Biochemist: The target is a bacterial antibiotic biosynthesis monooxygenase, with this sequence: MIYVIASIEVKEGAKEEFLKIFKANVPAVKAESGCIMYQPTVDFDSGMDAQKHIPDNVVTIIEGWACVECLKKHLASPHMLKYKEDVKNLVKGTTLNIVEPA

The starting design, a 93-residue minibinder, reads: GEEEDFSDYYPIAFAIYFAKKEFEKKKGEKSLKDFLEWILENLDYFEDLLKEYLKEYYGDDEAEIVIELAIDALSEMKGMTKEEIEEIYKKFQ

Modelled complex:
């Protein structure tokens, strides 16, 4: 099992449209073999002084996959390719962090 | 054992998707037969174009992952018949 943290930087003013398109793709992703978790997130202000905040133009995706091959197949899936095309002009960049249970 | 499930075809379907996009750009709207003949004749040429499409669509980090899958898929396609490629194309529309 692996966890993925995807940080997706969107263009100014594009966050609402990006989230709409992203959320429309979530059911297809959750139906994939090996998808354990797939959750778009935004910053939550807890009021705790220790909290570092996620920038307003960054959407953070919290993911769980059964294996690395599952993640690779996910990225090459038809629904992910369509999603990538639909958001191409809204996204400035994506960073991935891939971790395993310790 | 098992040779395939649906996700095993994803890299080939992925390569076919971008090949169709390039074919339509260069040749306009043509028949499925014309497309399948074109893709088989242009597999070696297509590798560089596919890398360009993937970098545009996926960005730097994710492109590296999908480029590897796409190169493996193109190599596998060289050993496939036109009918086998057609079957995958039809399965994934």
């Amino acid at each position: 099992m692996i966890y993925v943290i995807a940080s997706i930087e969107v263009k100014e003013g594009a966050k609402e449209e990006f989230l709409k398109i992203f959320k429309a793709n979530v059911p297809a992703v959750k139906a994939e073999s090996g998808c354990i978790m797939y959750q778009p997130t935004v910053d939550f202000d807890s009021g705790m002084d220790a909290q570092k905040h996620i920038p307003d133009n960054v959407v953070t995706i919290i993911e769980g996959w059964a294996c690395v091959e599952c993640l690779k197949k996910h990225l090459a899936s038809p629904h992910m390719l369509k999603y990538k095309e639909d958001v191409k002009n809204l996204v400035k960049g994506t960073t991935l962090n891939i971790v395993e249970p310790a | 054992g098992e040779e395939e499930d649906f996700s095993d075809y994803y890299p080939i379907a992925f390569a076919i998707y971008f090949a169709k996009k390039e074919f339509e750009k260069k040749k306009g709207e043509k028949s499925l037969k014309d497309f399948l003949e074109w893709i088989l004749e242009n597999l070696d040429y297509f590798e560089d174009l596919l890398k360009e499409y993937l970098k545009e669509y996926y960005g730097d980090d994710e492109a590296e992952i999908v480029i590897e899958l796409a190169i493996d898929a193109l190599s596998e396609m060289k050993g496939m018949t036109k009918e086998e490629i057609e079957e995958i194309y039809k399965k994934f529309q």

Where does it sit?

Structural biologist: Mainly on the target's helical stretch from Lys72 to Lys88, where charged residues surround the nonpolar Leu75, Ala76, Pro78 and Leu81. All structures and binding changes here are computed, not measured. Each round alters the parent sequence, meaning the best binder so far, and is compared with it.

Biochemist: Is it true that Y10F+E68K would leave binding unaffected?

Structural biologist: No, predicted binding drops sharply. Binder Tyr10, in helix 1, rests against target Lys73, Ser77 and Pro78, while binder Glu68 grazes target Lys72. The variant cannot be placed reliably. Losing the hydroxyl or bringing two lysines together could hurt, but the effects are not separated.

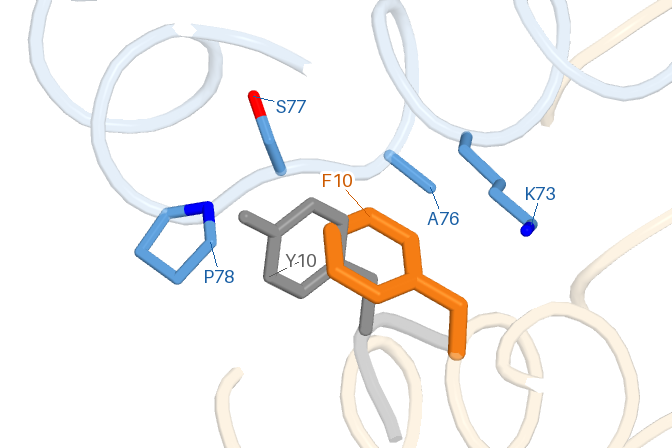
Y10F beside target Lys73, Ser77 and Pro78, with the old side chain gray, the new one orange and target residues blue. Throughout, dashed lines are the polar contacts of just the one model drawn; the discussion ignores those that don't recur across predictions.

Biochemist: Does D8Y+E56A disrupt association with the target?

Structural biologist: Yes, modelled association weakens. Binder Asp8 and Glu56 form salt bridges with target Lys73 and Lys88, respectively, and neither replacement holds a contact. The lost charge pairing probably matters, though either substitution could dominate.

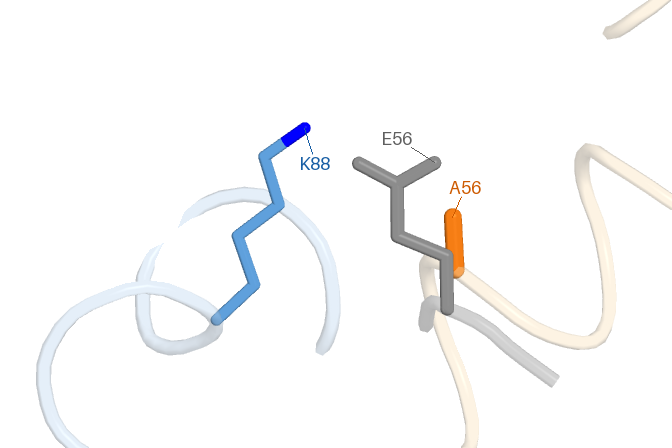
E56A beside target Lys88.

Biochemist: How would you describe the impact of E62L on binding?

Structural biologist: Strongly negative, the prediction suggests. Binder Glu62, in helix 3, pairs with target Lys84 and lies against target Thr94 and Leu96. With leucine, no dependable arrangement emerges, plausibly because a hydrocarbon cannot replace the salt bridge.

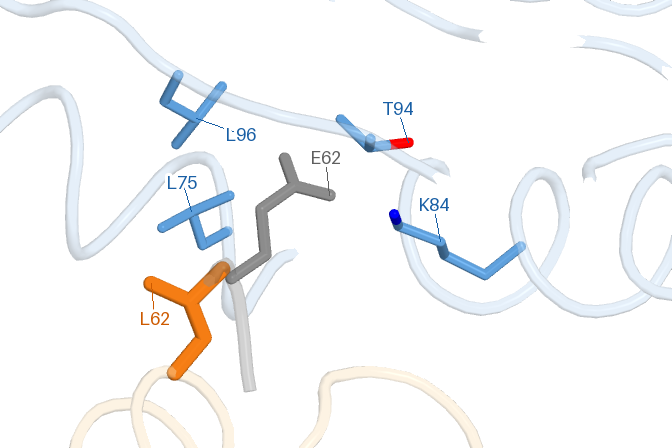
E62L among target Leu75, Lys84, Thr94 and Leu96.

Biochemist: Would you tag D5I as better, worse or a tie?

Structural biologist: Worse, as computed. Neither aspartate nor isoleucine at this binder loop position touches the target consistently, so the contacts do not explain it.

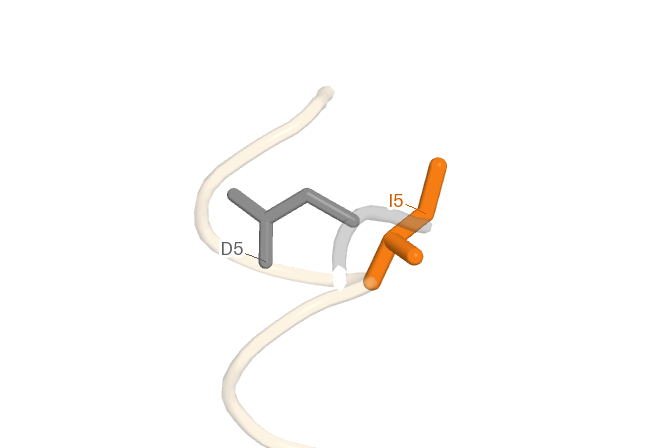
D5I, with the old binder overlaid on the new pose and no target residue near enough to draw.

Biochemist: Does D61I+I65Q strengthen binding?

Structural biologist: No, predicted binding gets much weaker. In helix 3, binder Asp61 only brushes target Thr94 and Thr95, while binder Ile65 leans on target Leu75. The variant's placement is uncertain. Polar glutamine may suit that leucine poorly, but D61I could also contribute.

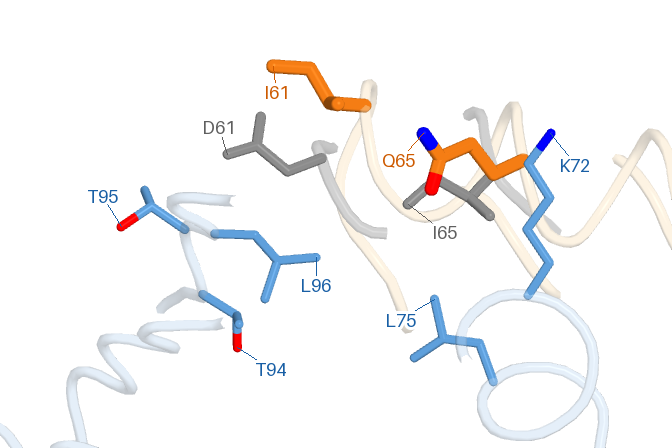
D61I+I65Q near target Lys72, Leu75, Thr94, Thr95 and Leu96.

Biochemist: True or false: K21Q would boost affinity.

Structural biologist: False; expected affinity goes down. Binder Lys21, in helix 1, makes a salt bridge with target Glu85. Glutamine hardly reaches that acid, and presumably loses the attraction along with the charge.

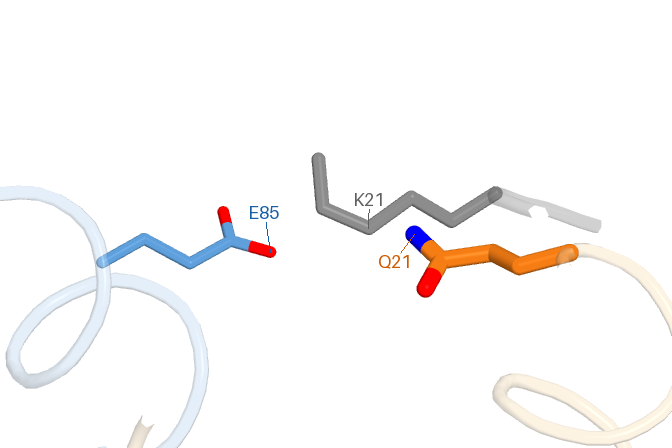
K21Q beside target Glu85.

Biochemist: Would Y57K+Y58W leave binding unchanged?

Structural biologist: No, computed binding falls. In helix 2, binder Tyr57 lies across target Lys84, Glu85 and Lys88, whereas lysine only skims Lys88. Binder Tyr58 hydrogen-bonds to the target's Leu75 backbone; tryptophan loses that bond but packs against target Leu81 and Lys84. Binder Asp61 gains a bond to the target's Leu96 backbone, while binder Tyr17, Phe18 and Lys21 lose contacts. Neither substitution can be blamed alone.

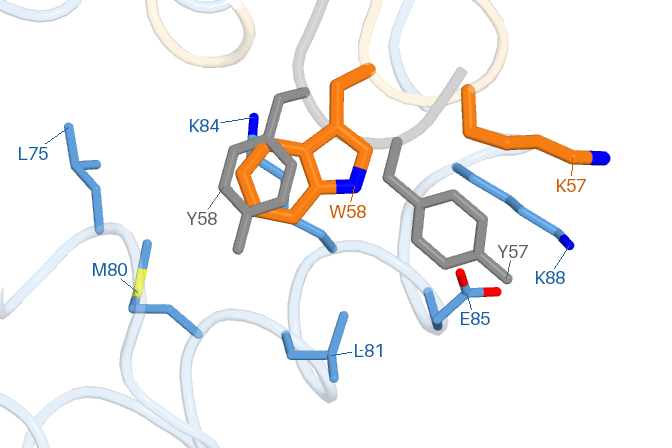
Y57K+Y58W among target Leu75, Leu81, Lys84, Glu85 and Lys88.

Biochemist: Does V66N+L69M disrupt association?

Structural biologist: Yes, severely, in the prediction. Binder Val66 and Leu69, in helix 3, sit against target Leu75 and Lys72, respectively, and the variant has no trustworthy placement. A polar asparagine facing leucine is one possible cause, though methionine may also fit poorly.

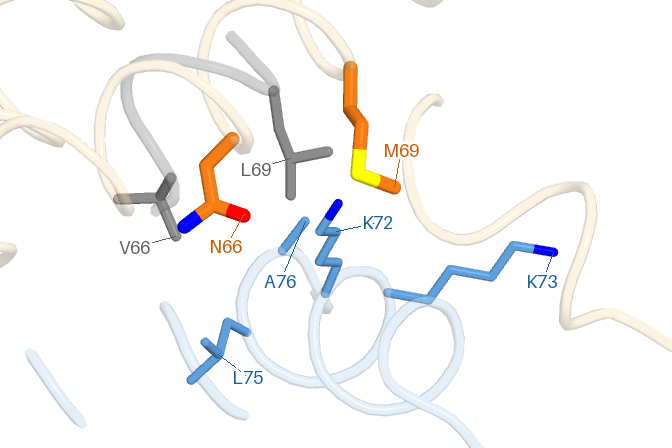
V66N+L69M near target Lys72, Lys73, Leu75 and Ala76.

Biochemist: What impact would I39L+M77I have on binding?

Structural biologist: Positive, the prediction suggests, so both join the parent sequence. These binder positions, in helices 2 and 3, have no stable target contact before or after. Elsewhere, binder Asp5 and Ser7 gain hydrogen bonds to target Ser33, and binder Tyr10 meets target Glu32. Binder Tyr17 loses its bond to target Glu85, and binder Phe18 leaves target Leu81. Internal repacking by either substitution may adjust the binding face.

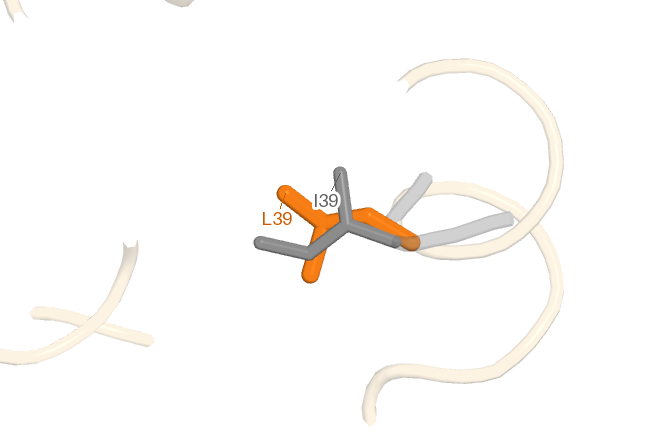
I39L, with the old binder overlaid on the new pose and no target residue near enough to draw.

Biochemist: Better, worse or a tie for D61F?

Structural biologist: Far worse, as modelled. Binder Asp61 has no regular partner, and phenylalanine reaches target Leu96 and Ile98. However, binder Pro11, Tyr53 and Glu56 lose their packing against target Lys73, Glu85 and Lys88, respectively. The new ring may pull the binder away from its main seat.

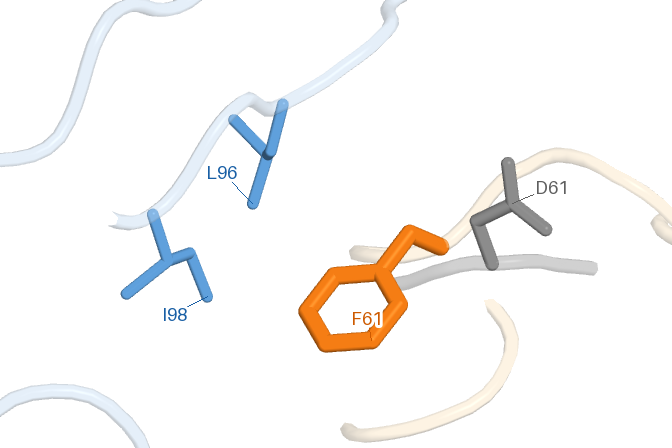
D61F beside target Leu96 and Ile98.

Biochemist: Does L36F strengthen binding?

Structural biologist: No, predicted binding gets weaker. Neither residue at this helix 2 position engages the target. Binder Tyr17 and Ile65 gain contacts, but binder Ser7 loses its bond to target Ser33, and binder Leu69 leaves target Lys73. The bulkier ring may shift the binder's helices.

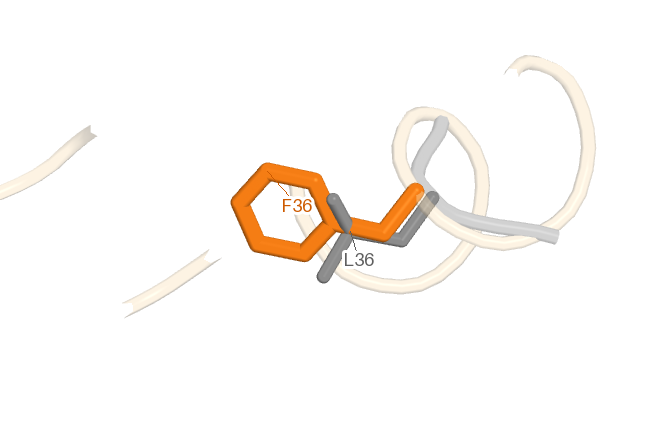
L36F, with the old binder overlaid on the new pose and no target residue near enough to draw.

Biochemist: True or false: F14T would boost affinity.

Structural biologist: True, computed affinity goes up, and F14T enters the parent sequence. Binder Phe14, in helix 1, covers target Ala76, Ser77 and Leu81. Threonine keeps the Leu81 contact and hydrogen-bonds to the backbone of the other two, suggesting that a small hydroxyl-bearing residue suits this spot. Binder Tyr10 regains target Lys73 and binder Tyr17 bonds to target Glu85 again, although binder Ser7, Pro11 and Leu69 give up contacts.

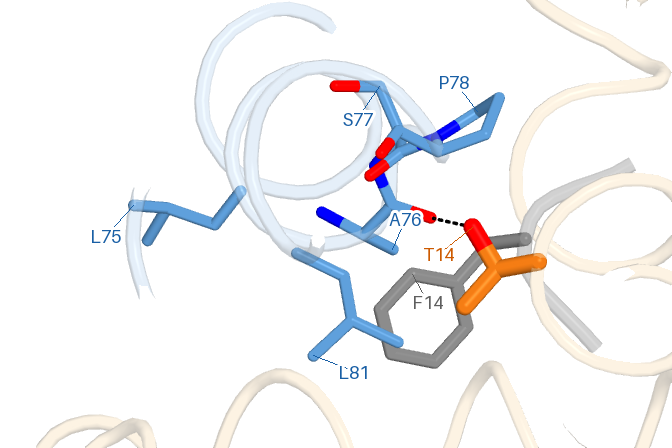
F14T among target Ala76, Ser77, Pro78 and Leu81.

Biochemist: Is it true that Y53K would leave binding unaffected?

Structural biologist: No, modelled binding drops steeply. Binder Tyr53, in helix 2, lies against target Leu81 and Glu85 and hydrogen-bonds to the latter. Lysine holds neither, and binder Tyr57 shifts from target Lys84 to Leu81. A complementary charge apparently cannot replace the ring and its hydroxyl.

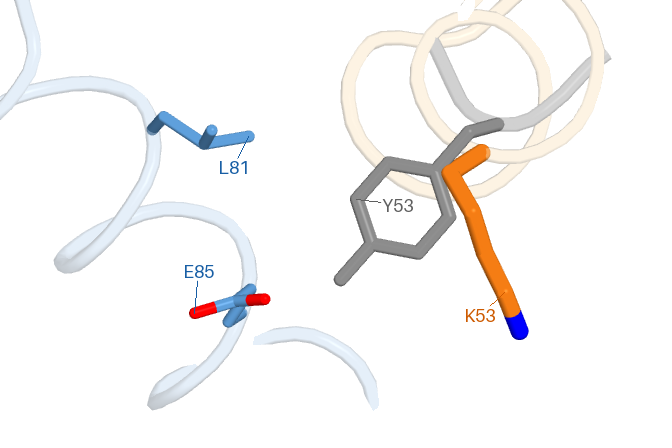
Y53K beside target Leu81 and Glu85.

Biochemist: Does P11V disrupt association?

Structural biologist: Yes, predicted association suffers greatly. Binder Pro11, in helix 1, touches target Ala76. Valine also reaches target Lys73, but binder Tyr10 loses that lysine and binder Tyr17 stops packing against target Glu85. Proline may set a local shape that positions its neighbours.

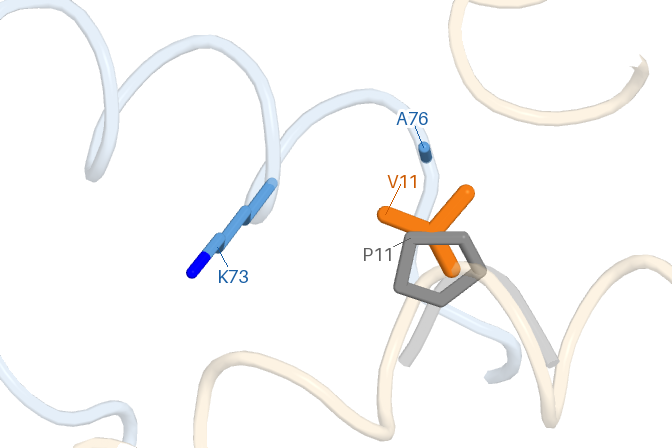
P11V beside target Lys73 and Ala76.

Biochemist: How would you describe the impact of Y10W?

Structural biologist: Negative, by the prediction. Like binder Tyr10, tryptophan contacts target Glu32, Lys73, Ser77, Pro78 and His79. Yet binder Asp5 and Thr14 lose their bonds to target Ser33 and Ser77, and binder Ala13 leaves target Pro78, though binder Phe18 regains target Leu81. The larger ring probably displaces nearby residues.

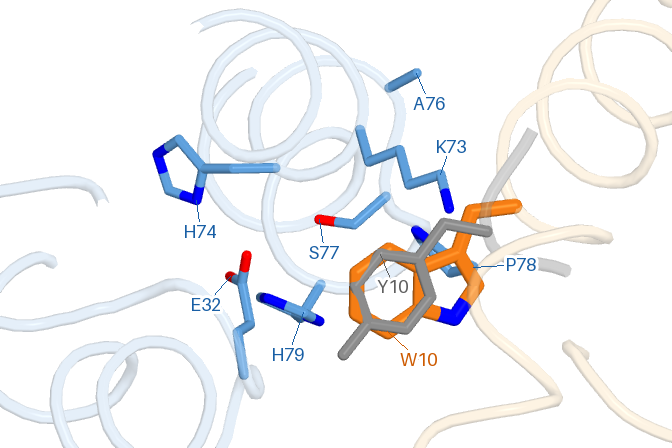
Y10W among target Glu32, Lys73, Ser77, Pro78 and His79.

Biochemist: Which tag fits A13R: better, worse or tie?

Structural biologist: Worse, by a wide computed margin. Binder Ala13, in helix 1, rests on target Pro78, and so does arginine. The contacts leave this unexplained, though a long charged chain may be hard to accommodate there.

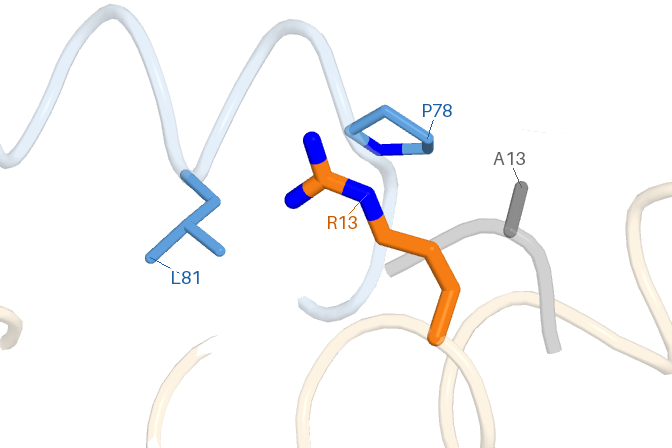
A13R beside target Pro78 and Leu81.

Biochemist: Does Y10A+Y58W strengthen binding?

Structural biologist: No, expected binding gets far weaker. Of binder Tyr10's broad footprint, alanine retains only target Ser77. Replacing binder Tyr58 with tryptophan removes hydrogen bonds to the target backbone at Leu75 and Leu81, and trades packing against target Leu81 for Met80. Both losses could matter, and neither substitution appears alone.

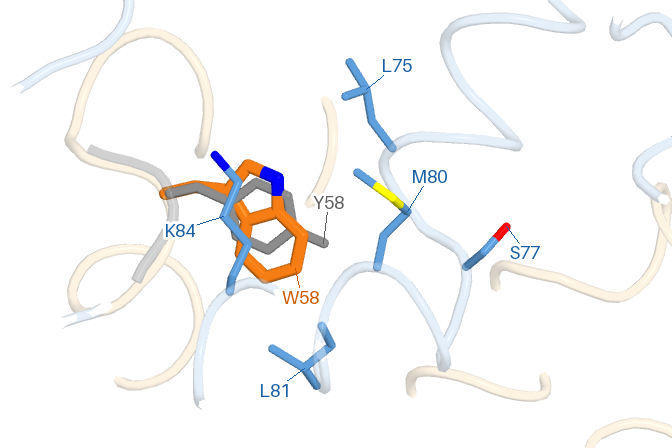
Y58W among target Leu75, Met80, Leu81 and Lys84.

Biochemist: Which design comes out best overall?

Structural biologist: The one carrying F14T+I39L+M77I, predicted to bind far better than the start, with a confidently modelled interface: GEEEDFSDYYPIATAIYFAKKEFEKKKGEKSLKDFLEWLLENLDYFEDLLKEYLKEYYGDDEAEIVIELAIDALSEIKGMTKEEIEEIYKKFQ

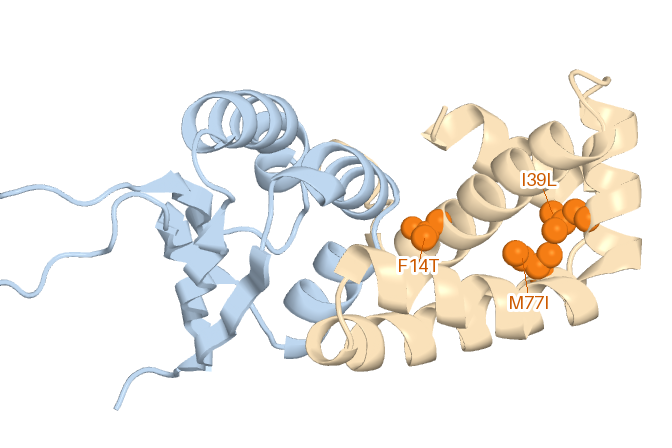
The whole final complex, with the target pale blue, the binder pale orange and side chains that differ from the start as orange spheres.

Biochemist: What does this target want from a binder?

Structural biologist: The predictions favor a close fit around target Leu75 through Leu81. In binder helix 1, that means tyrosine at 10, proline at 11, a small alanine at 13 and threonine at 14 to bond with the target backbone. Binder tyrosines at 17, 53 and 58 combine packing with hydrogen bonds, and another at 57 lies across charged side chains. Nonpolar binder residues at 65, 66 and 69 cover target Lys72, Leu75 and Ala76. Support for 57, 58, 65, 66 and 69 comes from paired substitutions, and for 17 from contacts alone.

Around that core, the predictions favor acids at binder positions 8, 56 and 62, facing target Lys73, Lys88 and Lys84, with the clearest evidence at 62. They also favor keeping binder Asp5 and Lys21, along with the Leu39 and Ile77 pair away from the interface. They disfavor removing those charges, swapping interface tyrosines for lysine, and adding bulk at binder positions 10, 13, 36 or 61. A substitution that gains a contact of its own can still cost the design more elsewhere.